# Reshaping a minibinder for an SRPBCC family protein

The target, an SRPBCC family protein from Nitriliruptor sp.: MPTVSSSIEIAAPEEPVWDLESDPRRYPEWVVATDRMLDVPSDALRHGATYREYGGVAPFKSESEWLVTVFEPHRRQVHLGDDGTVELELTIEIEPIDGGSRLTHTLEARPRGLLGALLRLMWPLIVSRRLQRSNDQTVANAKRLVESGST

The starting binder, 73 residues long: SSSSAASAGSGLSDEEKKATIRSFMKRFRSLGERDKSIDEGDPAFFREFNELFAEMRAFFAHNPELLEEALAQ

Predicted structure:
């Protein structure tokens, strides 16, 4: 299955990283693949929370529905997304390290149907590189926001 | 020489379908090589990618067995 993973070290404890990750209202500020939120809870995320967004990696933009299936405070979240063509599994991991935290985003894509089959054909040459770049920039953005205190 | 080998009402022969798929893969490989060498989203790249994707989508909607066959390899 197509998978990309990005890690970055952040000079901050886990809590501010977790707080940023758990606030979907702010995703358009720093998540490269999130253009805007369509439907979000009024509170921070928790297990079983859902949200909807518009986004993706150009040229593939769509509306997607997301469900938080794992929520282990300050350590790990798993979000399961679906846009009708691709099921997405985002794993967010925060690990303490000397001098801060390590943030990892791992995204697995499970394409379905005709469009999904076409994406599987295109994955090795184009899609994986663009998705990897998006994922790398997203964790870099999180680092900037947390370290600058712009939360 | 006979010019018709297709069934009545059919659009493309098996040979024409194979040639179409080879063309798709050649164009797709060409786009992939360009994507490695460009820094950011080139508007011409996105236009060509979208055109290819739309053509492939239309073709495989009418020929789903050919797509499944390619993916099984």
């Amino acid at each position: 299955m197509p998978t990309v993973s990005s890690s970055i070290e952040i000079a901050a404890p886990e809590e501010p990283v977790w707080d940023l990750e758990s606030d979907p209202r702010r995703y358009p500020e720093w998540v490269v693949a999130t253009d805007r939120m369509l439907d979000v809870p009024s509170d921070a995320l928790r297990h079983g929370a859902t949200y909807r967004e518009y986004g993706g990696v150009a040229p593939f933009k769509s509306e997607s529905e997301w469900l938080v299936t794992v929520f282990e405070p300050h350590r790990r979240q798993v979000h399961l997304g679906d846009d009708g063509t691709v099921e997405l599994e985002l794993t967010i991991e925060i690990e303490p390290i000397d001098g801060g935290s390590r943030l990892t985003h791992t995204l697995e894509a499970r394409p379905r149907g005709l469009l999904g089959a076409l994406l599987r054909l295109m994955w090795p040459l184009i899609v994986s590189r663009r998705l990897q770049r998006s994922n790398d920039q997203t964790v870099a953005n999180a680092k900037r926001l947390v370290e600058s205190g712009s939360t | 020489s006979s010019s018709s080998a297709a069934s009545a009402g059919s659009g493309l022969s098996d040979e024409e379908k194979k040639a179409t798929i080879r063309s798709f893969m050649k164009r797709f490989r060409s786009l992939g090589e360009r994507d490695k060498s460009i820094d950011e989203g080139d508007p011409a790249f996105f236009r060509e990618f979208n055109e290819l994707f739309a053509e492939m989508r239309a073709f495989f909607a009418h020929n789903p067995e050919l797509l499944e066959e390619a993916l099984a390899q």

The target's site is largely helical, with a hydrophobic stretch from L114 to I126 followed by R129, R130 and R133. Beside it lie the target's loop residues A58 and P59 and strand residue F60. Mutations are always in the binder, and residues numbered above 73 always belong to the target.

Every structure and binding verdict here comes from computation, not experiment.

## F46L

F46, in the binder's third helix, rests on target A58 and P59. Can leucine take the ring's place?

Prediction: A gain, and L46 stays. It keeps both contacts, while binder E40 adds a backbone hydrogen bond to R130. Leucine may fit the loop more comfortably.

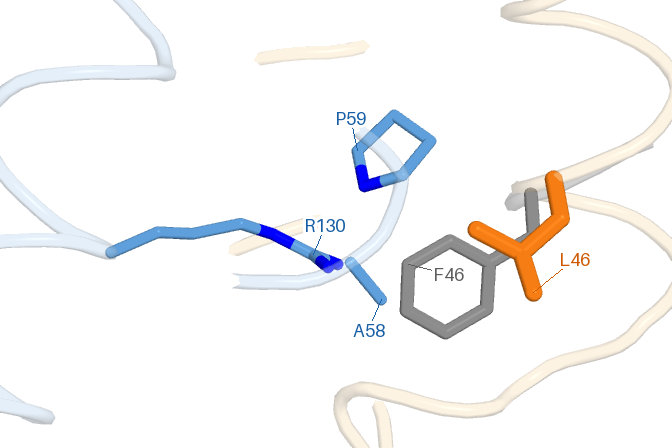
F46L near target A58, P59 and R130, with the old side chain gray, the new one orange and target residues blue. The close-ups each come from a single predicted structure, whose polar contacts are dashed; the text counts only contacts that most of the models share.

## A70L

A70, in the fourth helix, touches L121. What does a longer side chain do?

Prediction: It brings a gain and is kept. L70 meets the same partner, probably burying more of its hydrophobic surface.

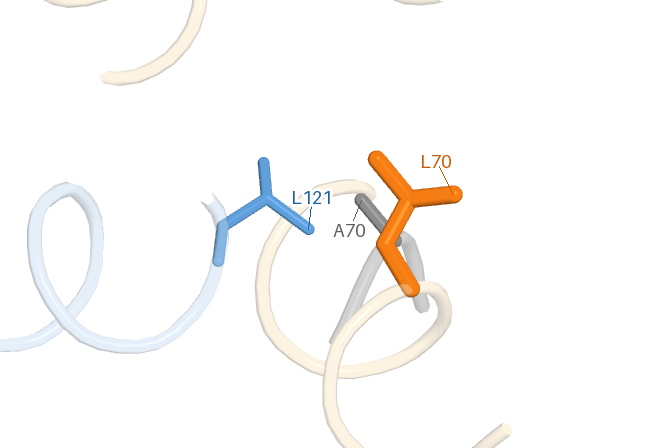
A70L beside target L121.

## L46A and L70A

L46 now sits on target P59, and L70 on L121. What if both shrink to alanine?

Prediction: The pair gives a loss. A70 still reaches L121, but A46 only grazes the proline. Thinner packing at either position could be responsible.

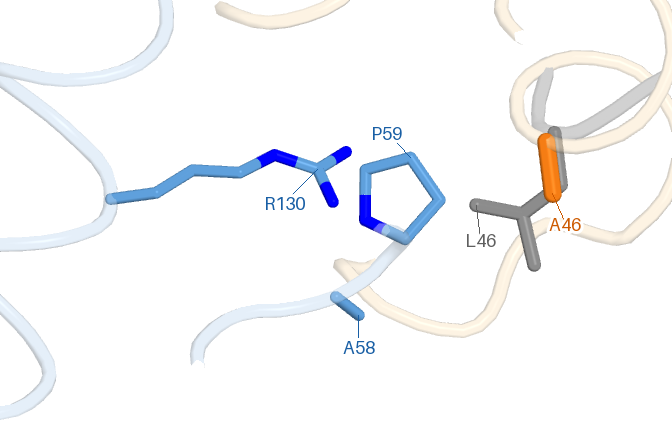
L46A near target A58, P59 and R130.

## F60A and L71R

Binder F60 lies against L118, while L71 touches A117, R120 and L121. How do alanine and arginine fare?

Prediction: The loss is large. A60 contacts L114 instead, and R71 retains only A117. Both mutations remove hydrophobic packing, and R71 may also be repelled by R120.

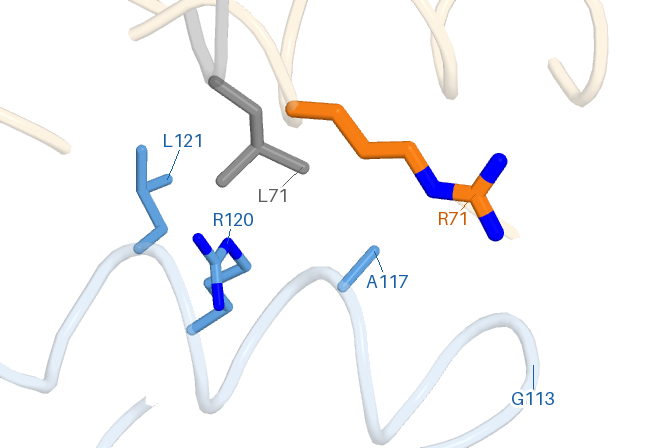
L71R with target G113, A117, R120 and L121.

## F53M and F60M

In the third helix, F53 contacts L115, L118 and M122, and binder F60 contacts L118. Can methionines replace both rings?

Prediction: A large loss, with no reliable placement of the binder. That leaves no contacts to interpret and no way to divide the blame.

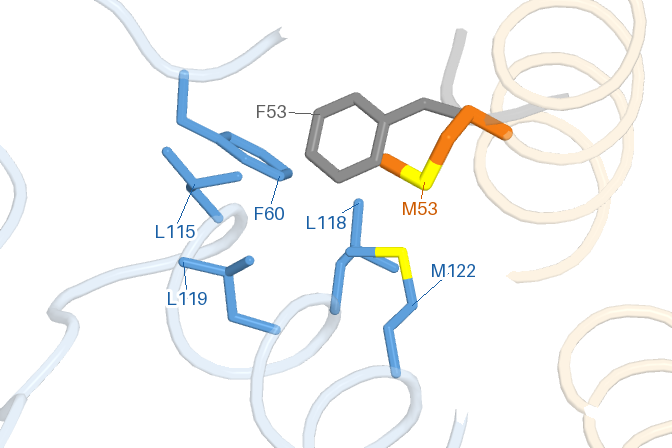
F53M with target F60, L115, L118, L119 and M122.

## F28N and F49V

F28, in the second helix, meets M122, L125 and I126. F49, in the third, spans target P59, F60, M122 and I126. What follows when both get smaller?

Prediction: This variant gains and becomes the best design so far. N28 touches M122 and hydrogen-bonds to the L121 backbone. V49 keeps target P59 and F60, and binder L46 and N50 add loop contacts. The new bond or reduced crowding could explain it.

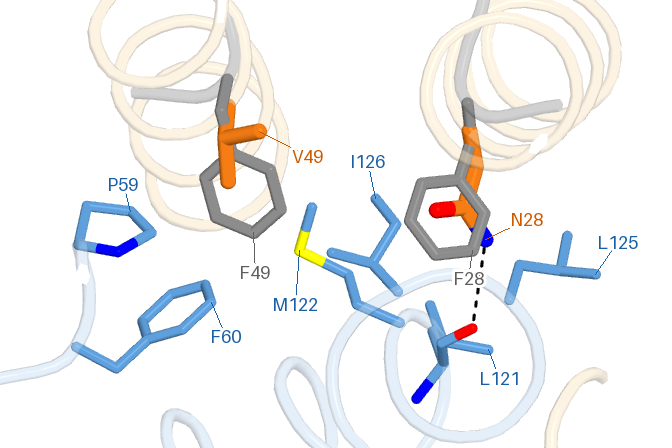
F28N and F49V among target P59, F60, L121, M122, L125 and I126.

## L52M and R57G

Along the third helix, L52 skims M122 and R57 leans on L115 and L118. What do methionine and glycine offer?

Prediction: Together they produce a loss. M52 packs against M122, but G57 hardly reaches L114 or L118. Glycine gives up side-chain packing and may loosen the helix.

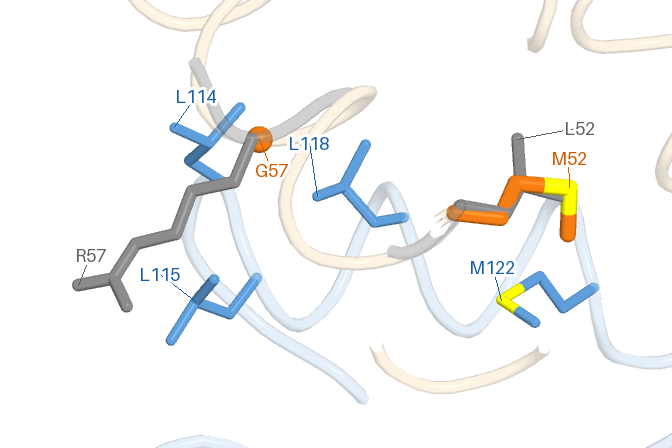
R57G and L52M near target L114, L115, L118 and M122.

## L46R and L70A

L46 covers target A58 and P59, and L70 meets L121. What about arginine at the first and alanine at the second?

Prediction: A large loss follows. R46 only brushes target A58, while A70 still touches L121 and binder L67 and L71 each lose a contact. Charge probably suits the nonpolar loop poorly, though undoing A70L may also contribute.

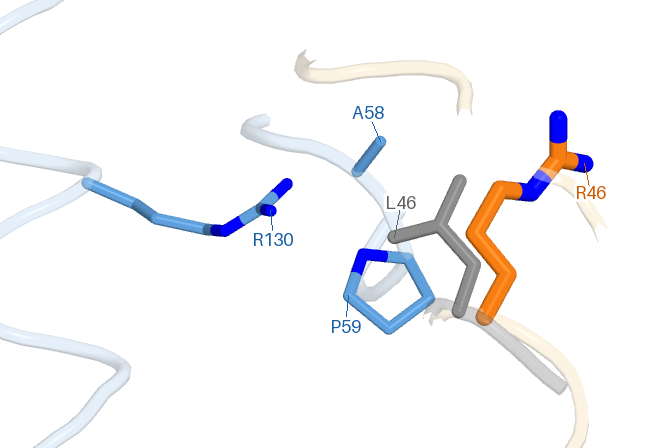
L46R near target A58, P59 and R130.

## L67F

L67, in the fourth helix, nestles against A117, L118 and L121. How does an aromatic ring do here?

Prediction: This single mutation causes a large loss. F67 trades L121 for L114, and binder L71 loses R120. The ring may push the helix out of position.

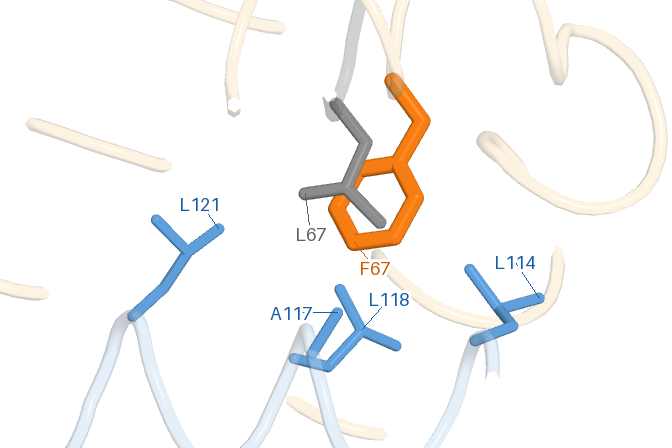
L67F with target L114, A117, L118 and L121.

## N28R and F53M

N28 bonds to the L121 backbone and touches M122. F53 contacts target F60, L115, L118 and L119. What happens with two long, flexible replacements?

Prediction: The result is a gain, and both are carried forward. R28 keeps the bond and packs along L121, M122 and L125, apparently using its polar tip and hydrocarbon stem alike. M53 exchanges L115 for M122. Neither earns sole credit, but M53 is tolerated here, with binder F60 intact.

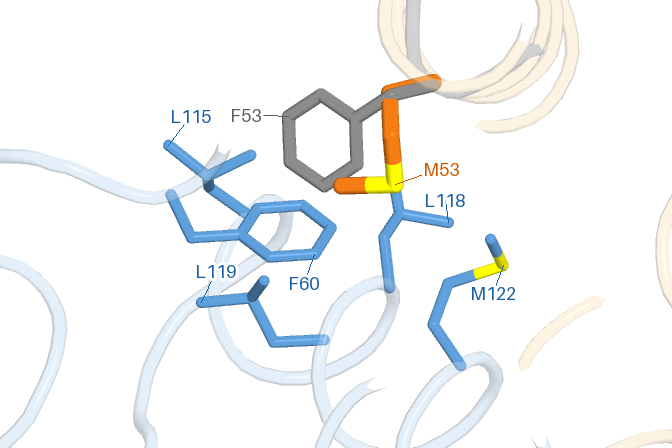
F53M among target F60, L115, L118, L119 and M122.

## D35Y and L71P

D35, in the second helix, forms salt bridges with R129 and R130. L71 touches A117, R120 and L121. How do tyrosine and proline compare?

Prediction: They bring a large loss. Y35 finds no lasting partner, and P71 keeps only L121. The missing charge and proline's disruption of a helix are both plausible causes.

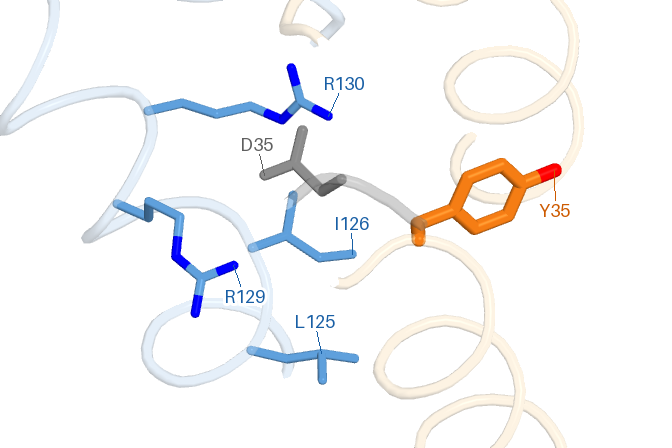
D35Y near target L125, I126, R129 and R130.

## L52F and R57H

L52 now contacts M122, and R57 lies on L114 and L118. Do rings make a difference?

Prediction: Essentially no change, so neither is adopted. Both keep their partners, although binder F45 loses I126 and R130. These positions seem to accommodate rings.

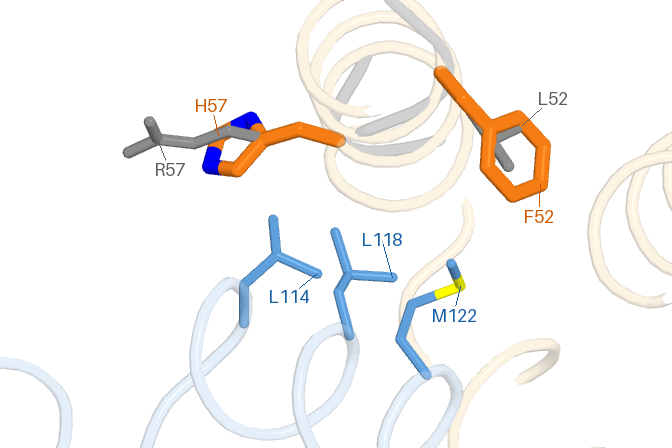
R57H and L52F with target L114, L118 and M122.

## L70Y

L70 rests on L121. What does the larger tyrosine bring?

Prediction: It brings a loss. Y70 still touches L121, so the contacts offer little explanation. Leucine outperforms both alanine and tyrosine, perhaps through a closer match in shape.

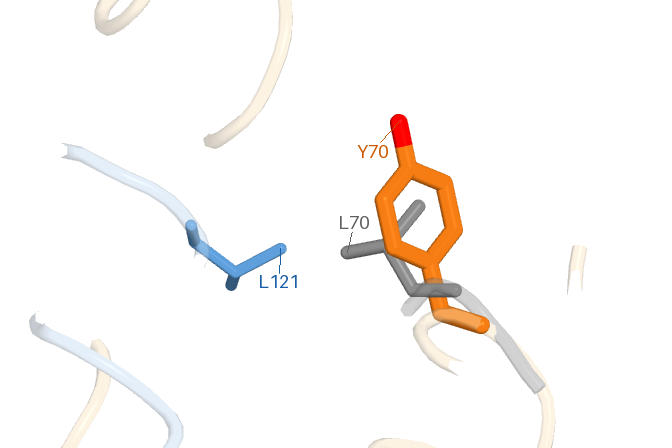
L70Y beside target L121.

## G32L

G32, in the second helix, lies just within reach of L125, I126 and R129. What if it gains a leucine side chain?

Prediction: The loss is large. L32 meets L125, but binder D35 and K36 lose their packing against R130 and R129. The added bulk probably obstructs the helix's close approach.

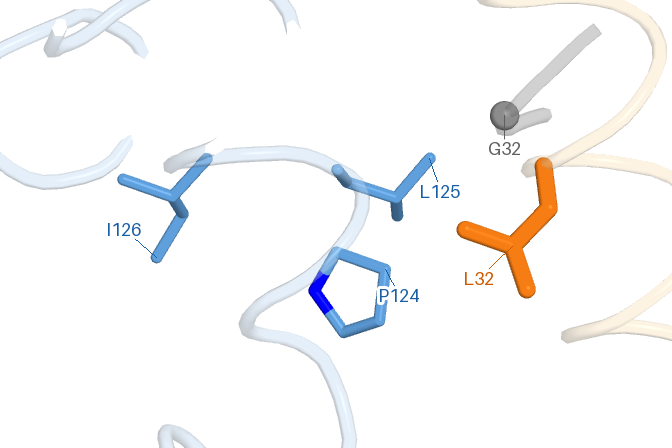
G32L near target P124, L125 and I126.

## R57H

R57 packs against L114 and L118. What does histidine do on its own?

Prediction: Little changes, and R57 stays. H57 keeps both partners and adds L115, suggesting that packing matters more here than a full positive charge.

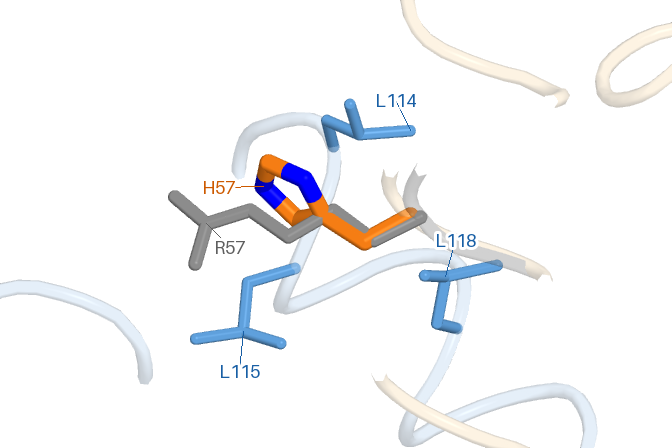
R57H with target L114, L115 and L118.

## K36I and A61R

K36, in the second helix, touches the like-charged R129. A61, in the third, grazes L114. What comes of substituting isoleucine and arginine?

Prediction: Neither gain nor loss, and the pair is set aside. Both make only glancing contact, while binder D35 switches a salt bridge from R129 to R133. Any relief from charge repulsion may be offset by lost contacts.

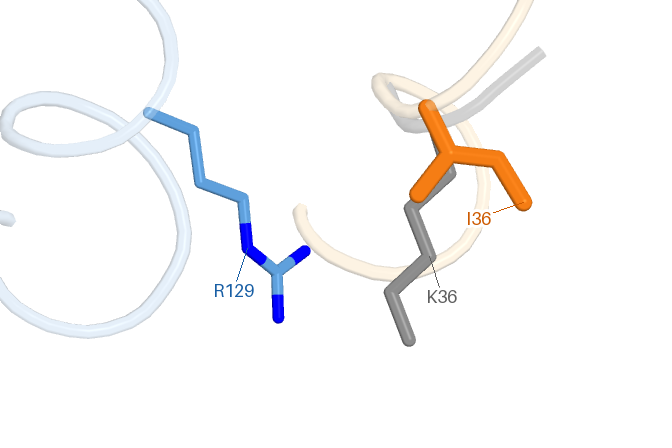
K36I beside target R129.

## L46F and M56V

L46 sits on target A58 and P59. M56, in the same helix, spans L118, L121 and M122. How do phenylalanine and valine serve?

Prediction: A large loss, without a trustworthy bound arrangement. The starting design accommodated F46, which casts suspicion on the shorter V56, but other positions have changed since.

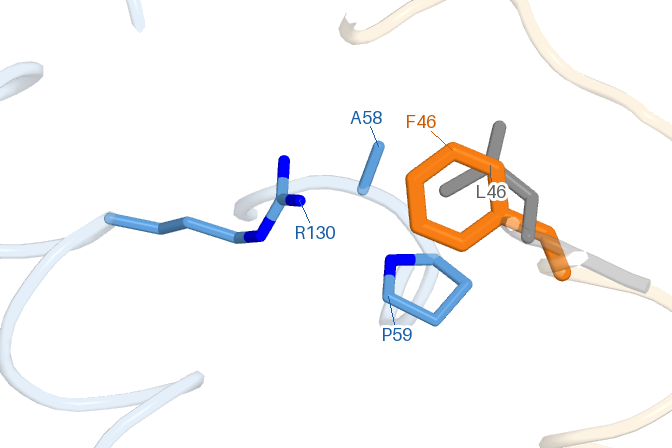
L46F near target A58, P59 and R130.

## R28L and L67Y

R28 bonds to the L121 backbone and packs on L121, M122 and L125, while L67 touches A117 and L118. What if they become leucine and tyrosine?

Prediction: This variant suffers a large loss. L28 loses L121 entirely. Y67 leaves L118 for L114 and G113, hydrogen-bonding to the latter's backbone. The shift resembles that of F67, so both mutations may cost something.

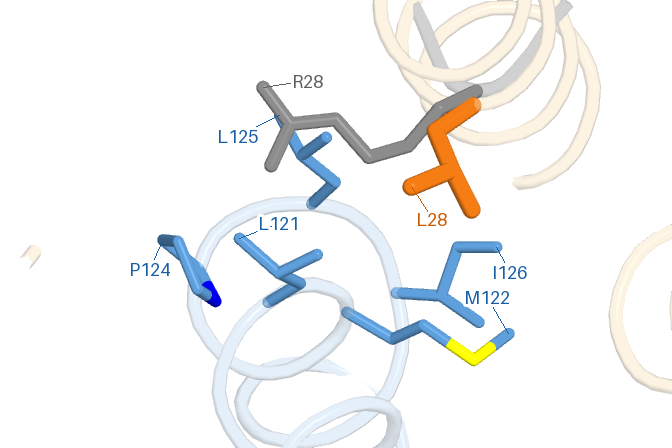
R28L with target L121, M122, P124, L125 and I126.

## L46V and L71F

L46 contacts target A58 and P59, and L71 contacts A117, R120 and L121. How does shrinking one and enlarging the other work out?

Prediction: It amounts to a loss. F71 keeps its partners, but V46 loses target A58 and binder N50 loses target P59. Poorer coverage of the loop is a possible reason.

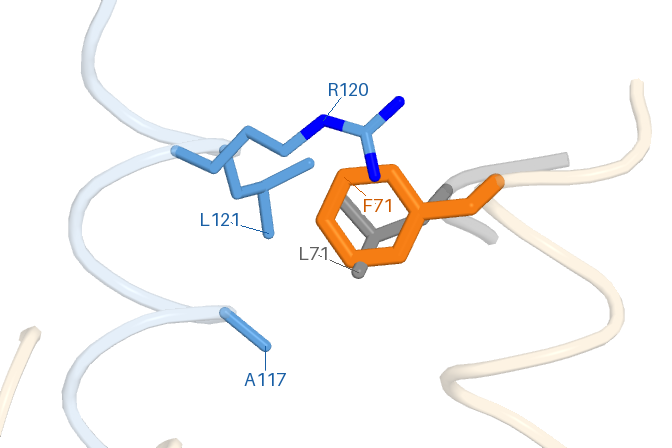
L71F with target A117, R120 and L121.

## The best design and what the target wants

The best design combines F28R, F46L, F49V, F53M and A70L, a large predicted gain over the start with a confidently modelled interface.

Its sequence: SSSSAASAGSGLSDEEKKATIRSFMKRRRSLGERDKSIDEGDPAFLREVNELMAEMRAFFAHNPELLEELLAQ

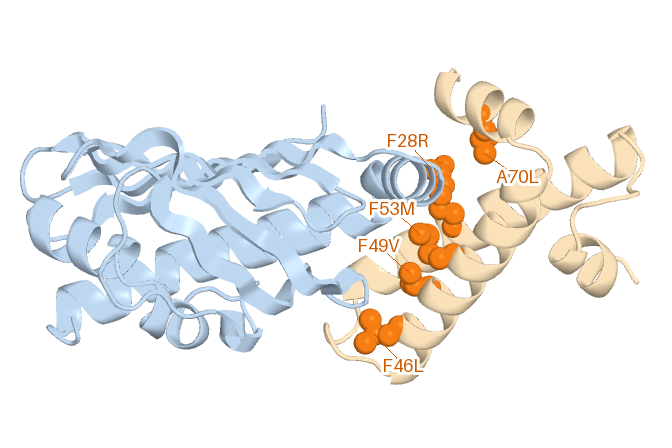
The final complex, with the target pale blue, the binder pale orange and side chains that differ from the start as orange spheres.

The predictions favor hydrophobic coverage of the target's helical stretch by binder M53, M56 and F60 and by leucines at 67, 70 and 71. Against the target's A58, P59 and F60, they favor moderately sized aliphatic residues, binder L46 and V49.

Polar groups appear useful where they have partners. Binder R28 combines packing with a hydrogen bond to the L121 backbone, and D35 supplies negative charge to R129 and R130. Position 57 accepts arginine or histidine.

The clearest things to avoid are bulk at binder position 32 and aromatic rings at 67 and 70. Paired mutations also argue, less directly, against shortening 46, 56 or 60, removing the charge at 35, placing glycine at 57 or proline at 71, and putting arginine at 46 or 71.